The target was a Myb-like domain-containing protein from Harpellales: MEEEQERKWGEDEKMKLIKGLELYGIGHFREISENLLPNWSGNDLRVKCMRLIGRQNLQLYKEWKGTADDITHEYERNKAIGMKLDTWKGGVLVYDDDGLVLSAIEESNKLDPPFKL

The starting nanobody, numbered sequentially along its chain, was: QVQLVESGGGSVQAGGSLRLSCAASGSTSILFAMGWFRQAPGKEREGVAALQLYNGSTYYADSVKGRFTVSLDNAKNTVYLQMNSLKPEDTALYYCAASRLYSRYVLSPNIYKYWGQGTQVTVSA

All structures and outcomes here were computed, so the rankings reflect predicted interfaces rather than measured affinities.

## Variant 1: Y54I

Y54I, in CDR2, ranked far lower than the starting design. Tyr54 had hydrogen-bonded to the target's Glu76 and rested against Ala80, whereas the variant could not be placed confidently. Isoleucine keeps hydrophobic character but has neither the reach nor the hydroxyl of tyrosine, which probably explains the loss.

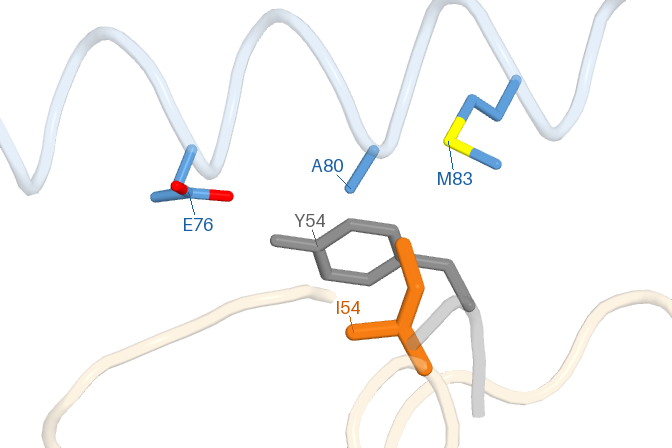
Y54I beside target Glu76, Ala80 and Met83, with the old side chain gray, the new one orange and target residues blue. In every panel, a dashed line is a polar contact in that particular model; a bond that most other predictions lack is treated as absent in the text.

## Variant 2: N110E+K113S

The CDR3 pair N110E+K113S outperformed the starting design in silico and became the running best. Binder residue 110 only grazed the target's Leu111 before and after, and residue 113 made no lasting contact in either form. The mutations made the nanobody more negative, but the contacts did not explain the gain.

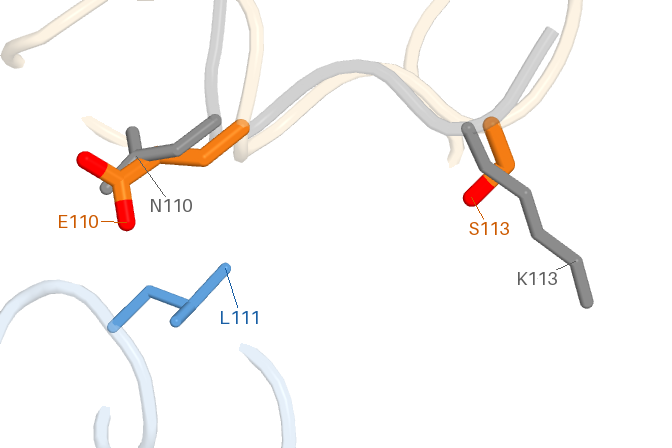
N110E+K113S, shown with target Leu111.

## Variant 3: Y54H+Y102K

With Y54H+Y102K, in CDR2 and CDR3, the modelled interface deteriorated sharply. Tyr54 had engaged target Glu76 and Ala80, while Tyr102 had lain across His73, Glu76, Arg77 and Ala80, with a backbone hydrogen bond to Ser108. No reliable binding geometry emerged afterwards. Removing both tyrosines probably stripped away much of the packing on that helix, though their shares could not be separated.

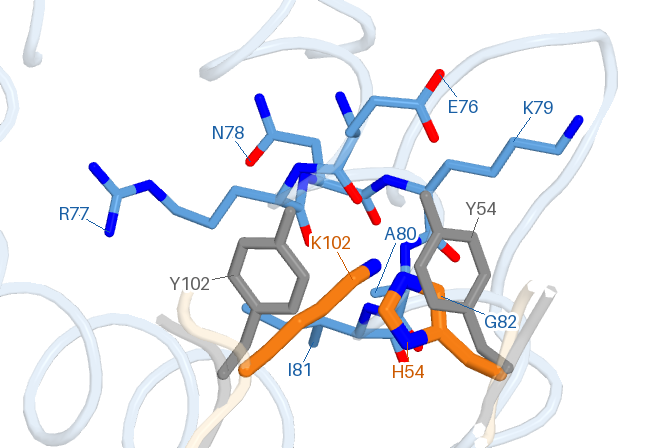
Y54H+Y102K laid onto the earlier design's pose, with target residues including Glu76, Arg77 and Ala80.

## Variant 4: S29P+F32G

S29P+F32G, in CDR1, ranked far below the running best. Ser29 had made a backbone hydrogen bond to target Lys84, and Phe32 had covered Ala80, Ile81 and Lys84. The variant's placement was uncertain. Glycine would leave that largely nonpolar patch uncovered, and proline could distort the loop, so either mutation might have been responsible.

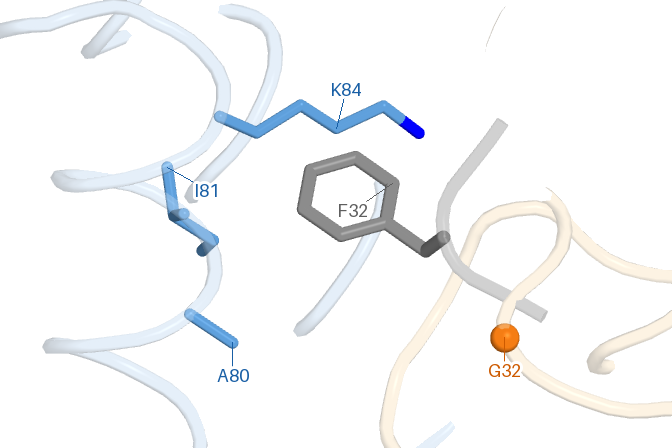
F32G with target Ala80, Ile81 and Lys84.

## Variant 5: I111G

The modelled interface improved with I111G, in CDR3, and the mutation was kept. The binder's Ile111 had leaned on the target's Leu111, which glycine hardly reached, but binder Ser103 now packed there. Binder Tyr102 lost its contact with target Glu76, while binder Arg104 no longer sat near the like charge of target Arg77. Glycine may have let the loop settle differently and ease that repulsion.

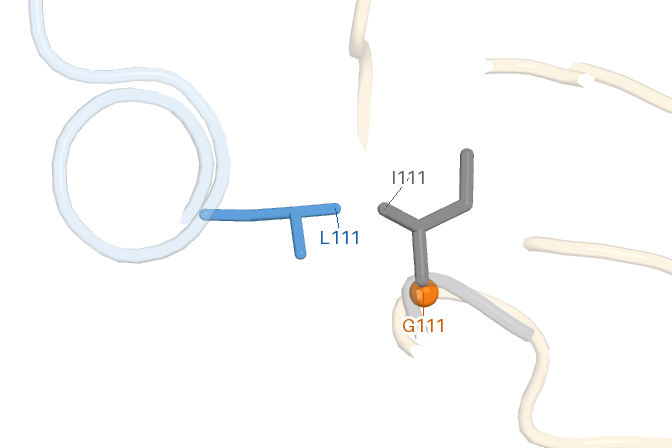
The binder mutation I111G next to the target's Leu111.

## Variant 6: I30R+L101V

I30R+L101V ranked higher, and both mutations were carried forward. In CDR1, Ile30 had only brushed target Lys84, whereas Arg30 lay against Leu85. In CDR3, Leu101 had contacted target Glu107 in the running best, and Val101 added Ser108 and Leu111. Binder Ser29 lost its backbone hydrogen bond to Lys84. The compact valine may have fitted the helix more closely, but it was not tested alone.

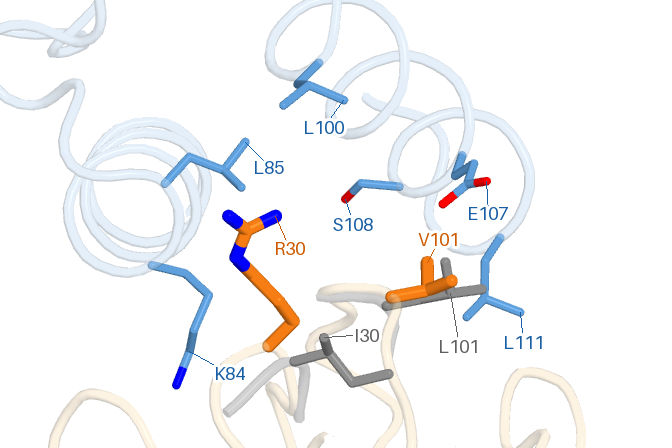
I30R+L101V with target residues including Lys84, Leu85, Glu107, Ser108 and Leu111.

## Variant 7: R30E

The CDR1 charge reversal R30E ranked about level with the running best, and Arg30 stayed. Glu30 gave up the packing on target Leu85 and only skimmed Lys84, while binder Ser29 recovered its backbone hydrogen bond to that lysine. The two contacts may have offset each other, and the charge at position 30 seemed unimportant.

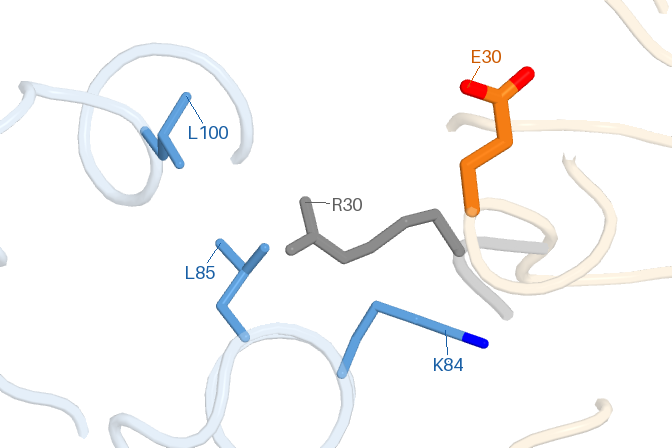
R30E near target Lys84, Leu85 and Leu100.

## Variant 8: F32M+R100H

F32M+R100H, in CDR1 and CDR3, left the ranking essentially unchanged and was not kept. Met32 covered target Ala80, Ile81 and Lys84 as Phe32 had, suggesting that a sizeable hydrophobic side chain could serve without a ring. Arg100 had formed a salt bridge with target Glu107, whereas His100 found no steady partner. Surface salt bridges often contribute little, because water solvates the separated charges well.

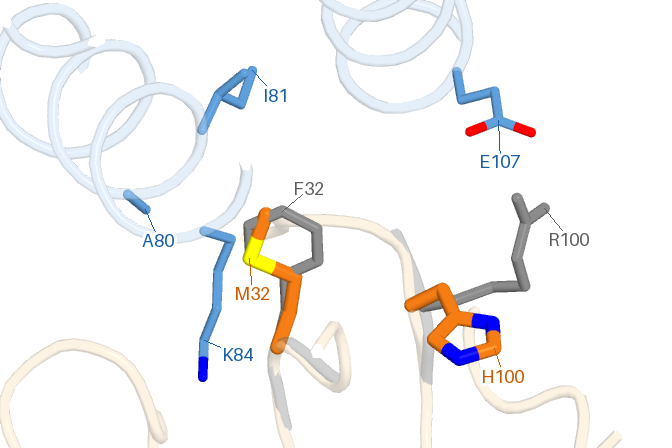
F32M+R100H with target Ala80, Ile81, Lys84 and Glu107.

## Variant 9: S103R

S103R, in CDR3, underperformed heavily in silico. Arg103 kept serine's contact with target Leu111 and added packing and a salt bridge with Asp112. The neighbouring binder Arg104, however, lost its own salt bridge to Asp112 and its hydrogen bond to His73, pairing instead with target Asp70. The new arginine apparently competed for an acid that already had a partner, upsetting a more valuable arrangement.

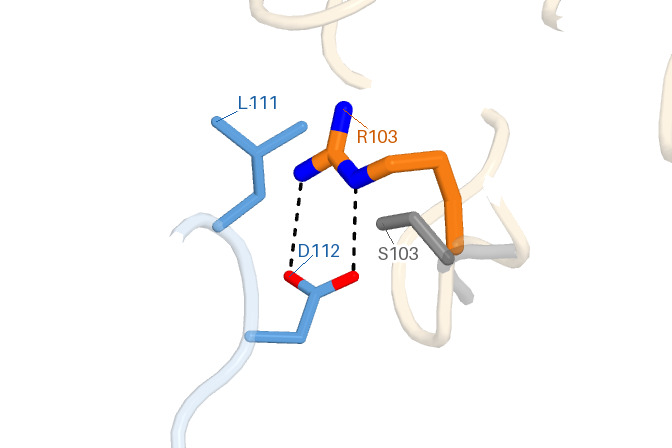
S103R beside target Leu111 and Asp112.

## Variant 10: Y54R+R104E

Y54R+R104E, in CDR2 and CDR3, ranked far lower. Tyr54 had contacted target Glu76 and Ala80, and Arg104 had linked His73 and Asp112 through packing and hydrogen bonds, with a salt bridge to the aspartate. The variant gave no dependable model of the complex. Glu104 would be expected to repel Asp112, although losing the tyrosine could also have accounted for the drop.

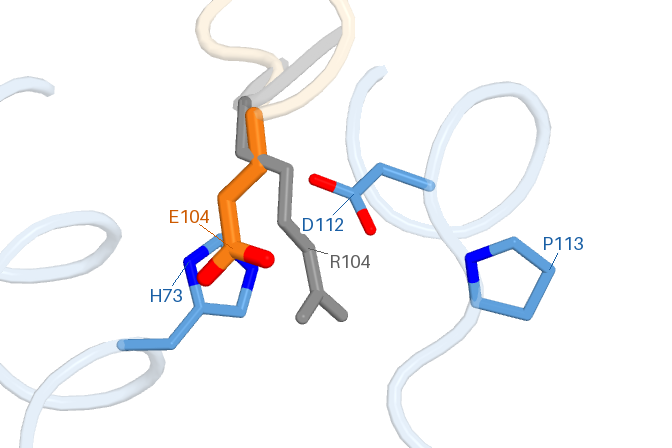
R104E laid onto the earlier design's pose, with target His73, Asp112 and Pro113.

## Variant 11: R30S+R100S

R30S+R100S, in CDR1 and CDR3, performed much like the running best in silico, so both arginines remained. Ser30 left target Leu85 and scarcely met Lys84, to which binder Ser29 regained its backbone hydrogen bond. Ser100 made no persistent contact in place of the salt bridge to target Glu107. Once again, both arginines looked dispensable.

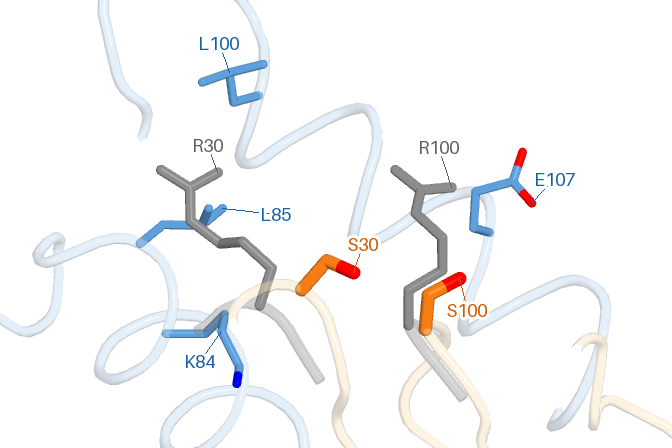
R30S+R100S with target Lys84, Leu85, Leu100 and Glu107.

## Variant 12: Y105M

The CDR3 mutation Y105M underperformed the running best in silico. Both tyrosine and methionine rested against target Asp112, so the contacts offered no clear explanation. A rigid ring may have supported this part of the loop better than a flexible chain.

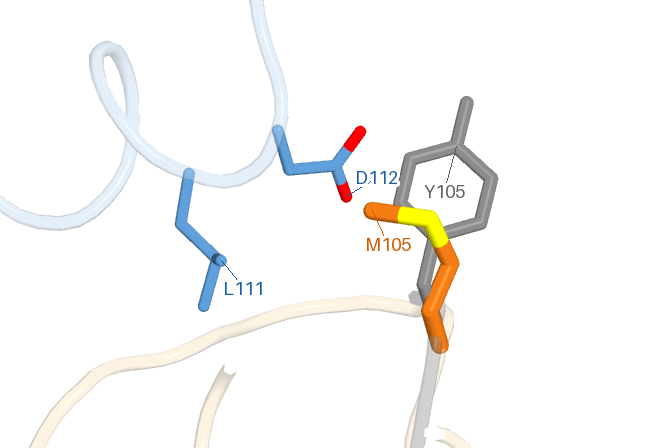
Y105M beside target Leu111 and Asp112.

## Variant 13: Y102R

With Y102R, in CDR3, the modelled interface deteriorated greatly. Tyr102 had sat against target Arg77 and Ala80 and made a backbone hydrogen bond to Ser108, but the arginine variant had no convincing placement. It probably lost the ring's packing while bringing a positive charge towards Arg77. This single mutation showed that position 102 was sensitive in its own right.

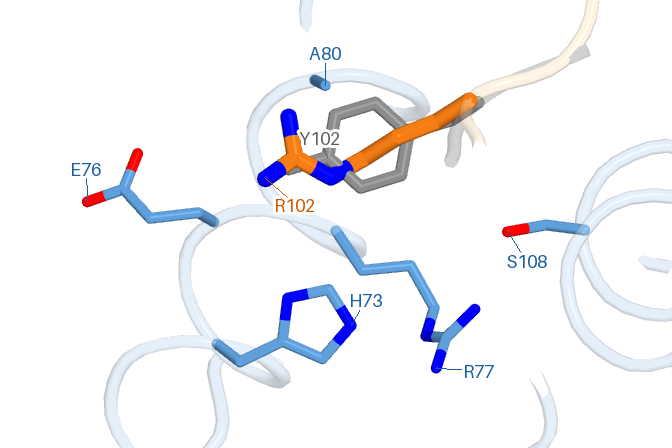
Y102R laid onto the earlier design's pose, with target His73, Glu76, Arg77, Ala80 and Ser108.

## Variant 14: V101A+Y102V

V101A+Y102V, which shortened adjacent CDR3 side chains, ranked much lower. Ala101 retained target Glu107 but lost Ser108 and Leu111. Val102 kept Arg77 and the backbone hydrogen bond to Ser108 but no longer reached Ala80. Binder Tyr54 also lost its hydrogen bond to target Glu76, and binder Glu110 its packing on Leu111. The smaller side chains probably underfilled the interface, loosening it beyond the mutated sites.

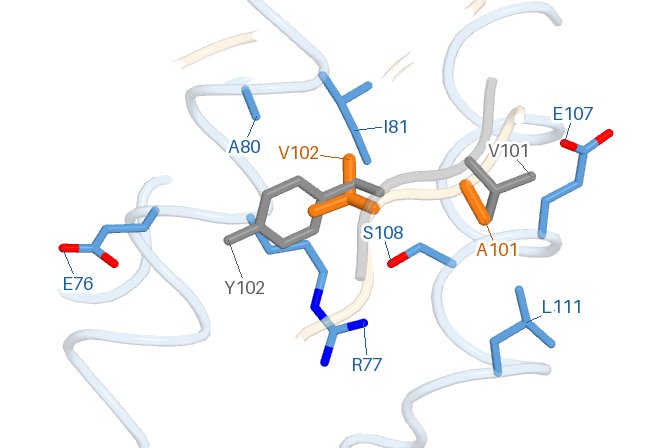
V101A+Y102V with target residues including Arg77, Ala80, Glu107, Ser108 and Leu111.

## Variant 15: R30K+S103I

R30K+S103I, in CDR1 and CDR3, underperformed by a wide margin in silico. Lys30 traded target Leu85 for a glancing contact with Lys84, and Ile103 lost serine's packing on Leu111. Binder Tyr102 lost its backbone hydrogen bond to Ser108, and Arg104 its hydrogen bonds to His73 and Asp112. New contacts from binder Ser29, Tyr54 and Arg100 did not compensate. Given the tolerance at position 30, the likelier cause was isoleucine's bulk disturbing CDR3, though it was not isolated.

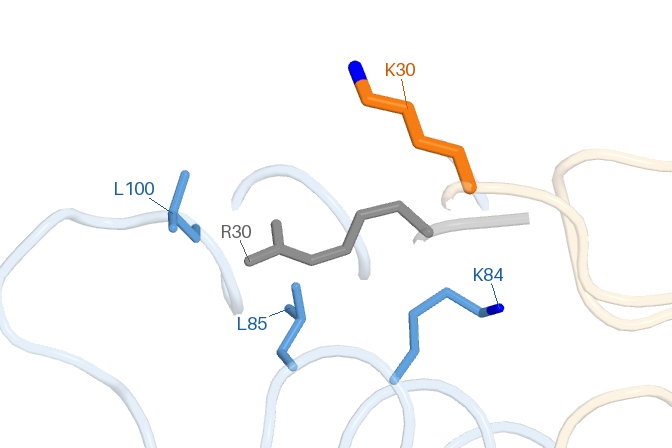
R30K near target Lys84, Leu85 and Leu100.

## Variant 16: V101M+Y105R

The CDR3 pair V101M+Y105R ranked far below the running best. Met101 touched target Glu107 but missed Ser108 and Leu111, as alanine had, suggesting that shape mattered more than length. Arg105 replaced tyrosine's packing on target Asp112 with a hydrogen bond to the Leu111 backbone, and binder Arg104 also stopped packing against Asp112. Either mutation could have contributed.

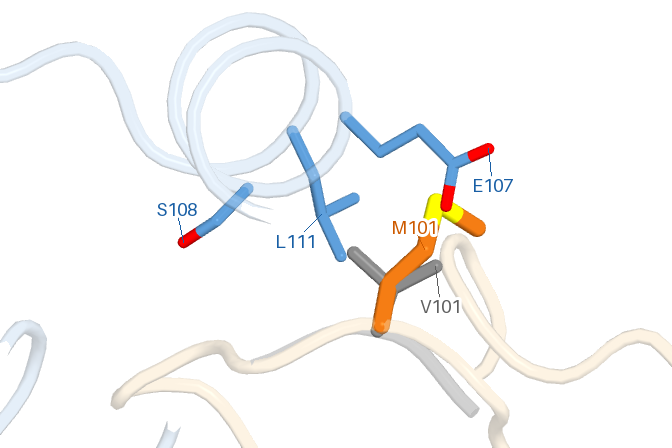
V101M with target Glu107, Ser108 and Leu111.

## The final design and the target's preferences

The best design overall was variant 6, carrying I30R+L101V+N110E+I111G+K113S. It ranked far higher than the starting nanobody, and its interface was predicted with confidence.

Its sequence was: QVQLVESGGGSVQAGGSLRLSCAASGSTSRLFAMGWFRQAPGKEREGVAALQLYNGSTYYADSVKGRFTVSLDNAKNTVYLQMNSLKPEDTALYYCAASRVYSRYVLSPEGYSYWGQGTQVTVSA

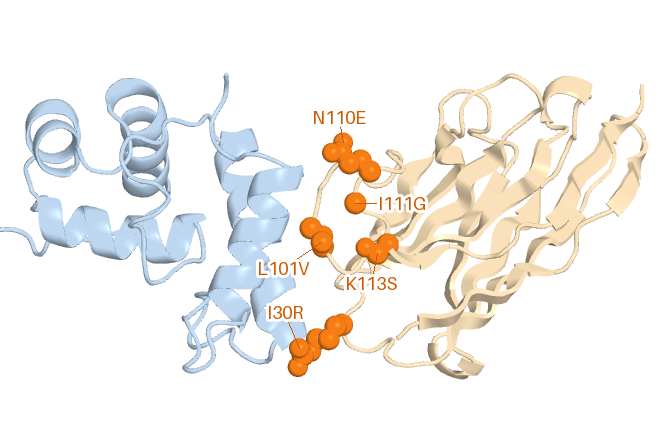
The final complex, with the target pale blue, the binder pale orange and side chains that differ from the start shown as orange spheres.

Along the target helix spanning His73 to Leu85, the predictions favored broad side chains that could lie against the surface. Binder Tyr54 supplied a ring and a hydrogen bond for target Glu76, and Tyr102 covered Arg77 and Ala80. Binder position 32 appeared to need hydrophobic bulk, from phenylalanine or methionine.

Around target Glu107 to Asp112, they favored a close-fitting CDR3: compact valine at 101, small serine at 103, arginine at 104 joining target His73 and Asp112, tyrosine at 105, and glycine over isoleucine at 111. The evidence for binder positions 32, 101 and 104 came only from paired mutations, as did that for Glu110 and Ser113, whose benefit remained unexplained.

Binder positions 30 and 100 offered the most freedom. The predictions argued against replacing the interface tyrosines, placing like charges opposite target Arg77 or Asp112, and adding bulk at binder position 103, where even a new salt bridge came at the expense of Arg104's contacts.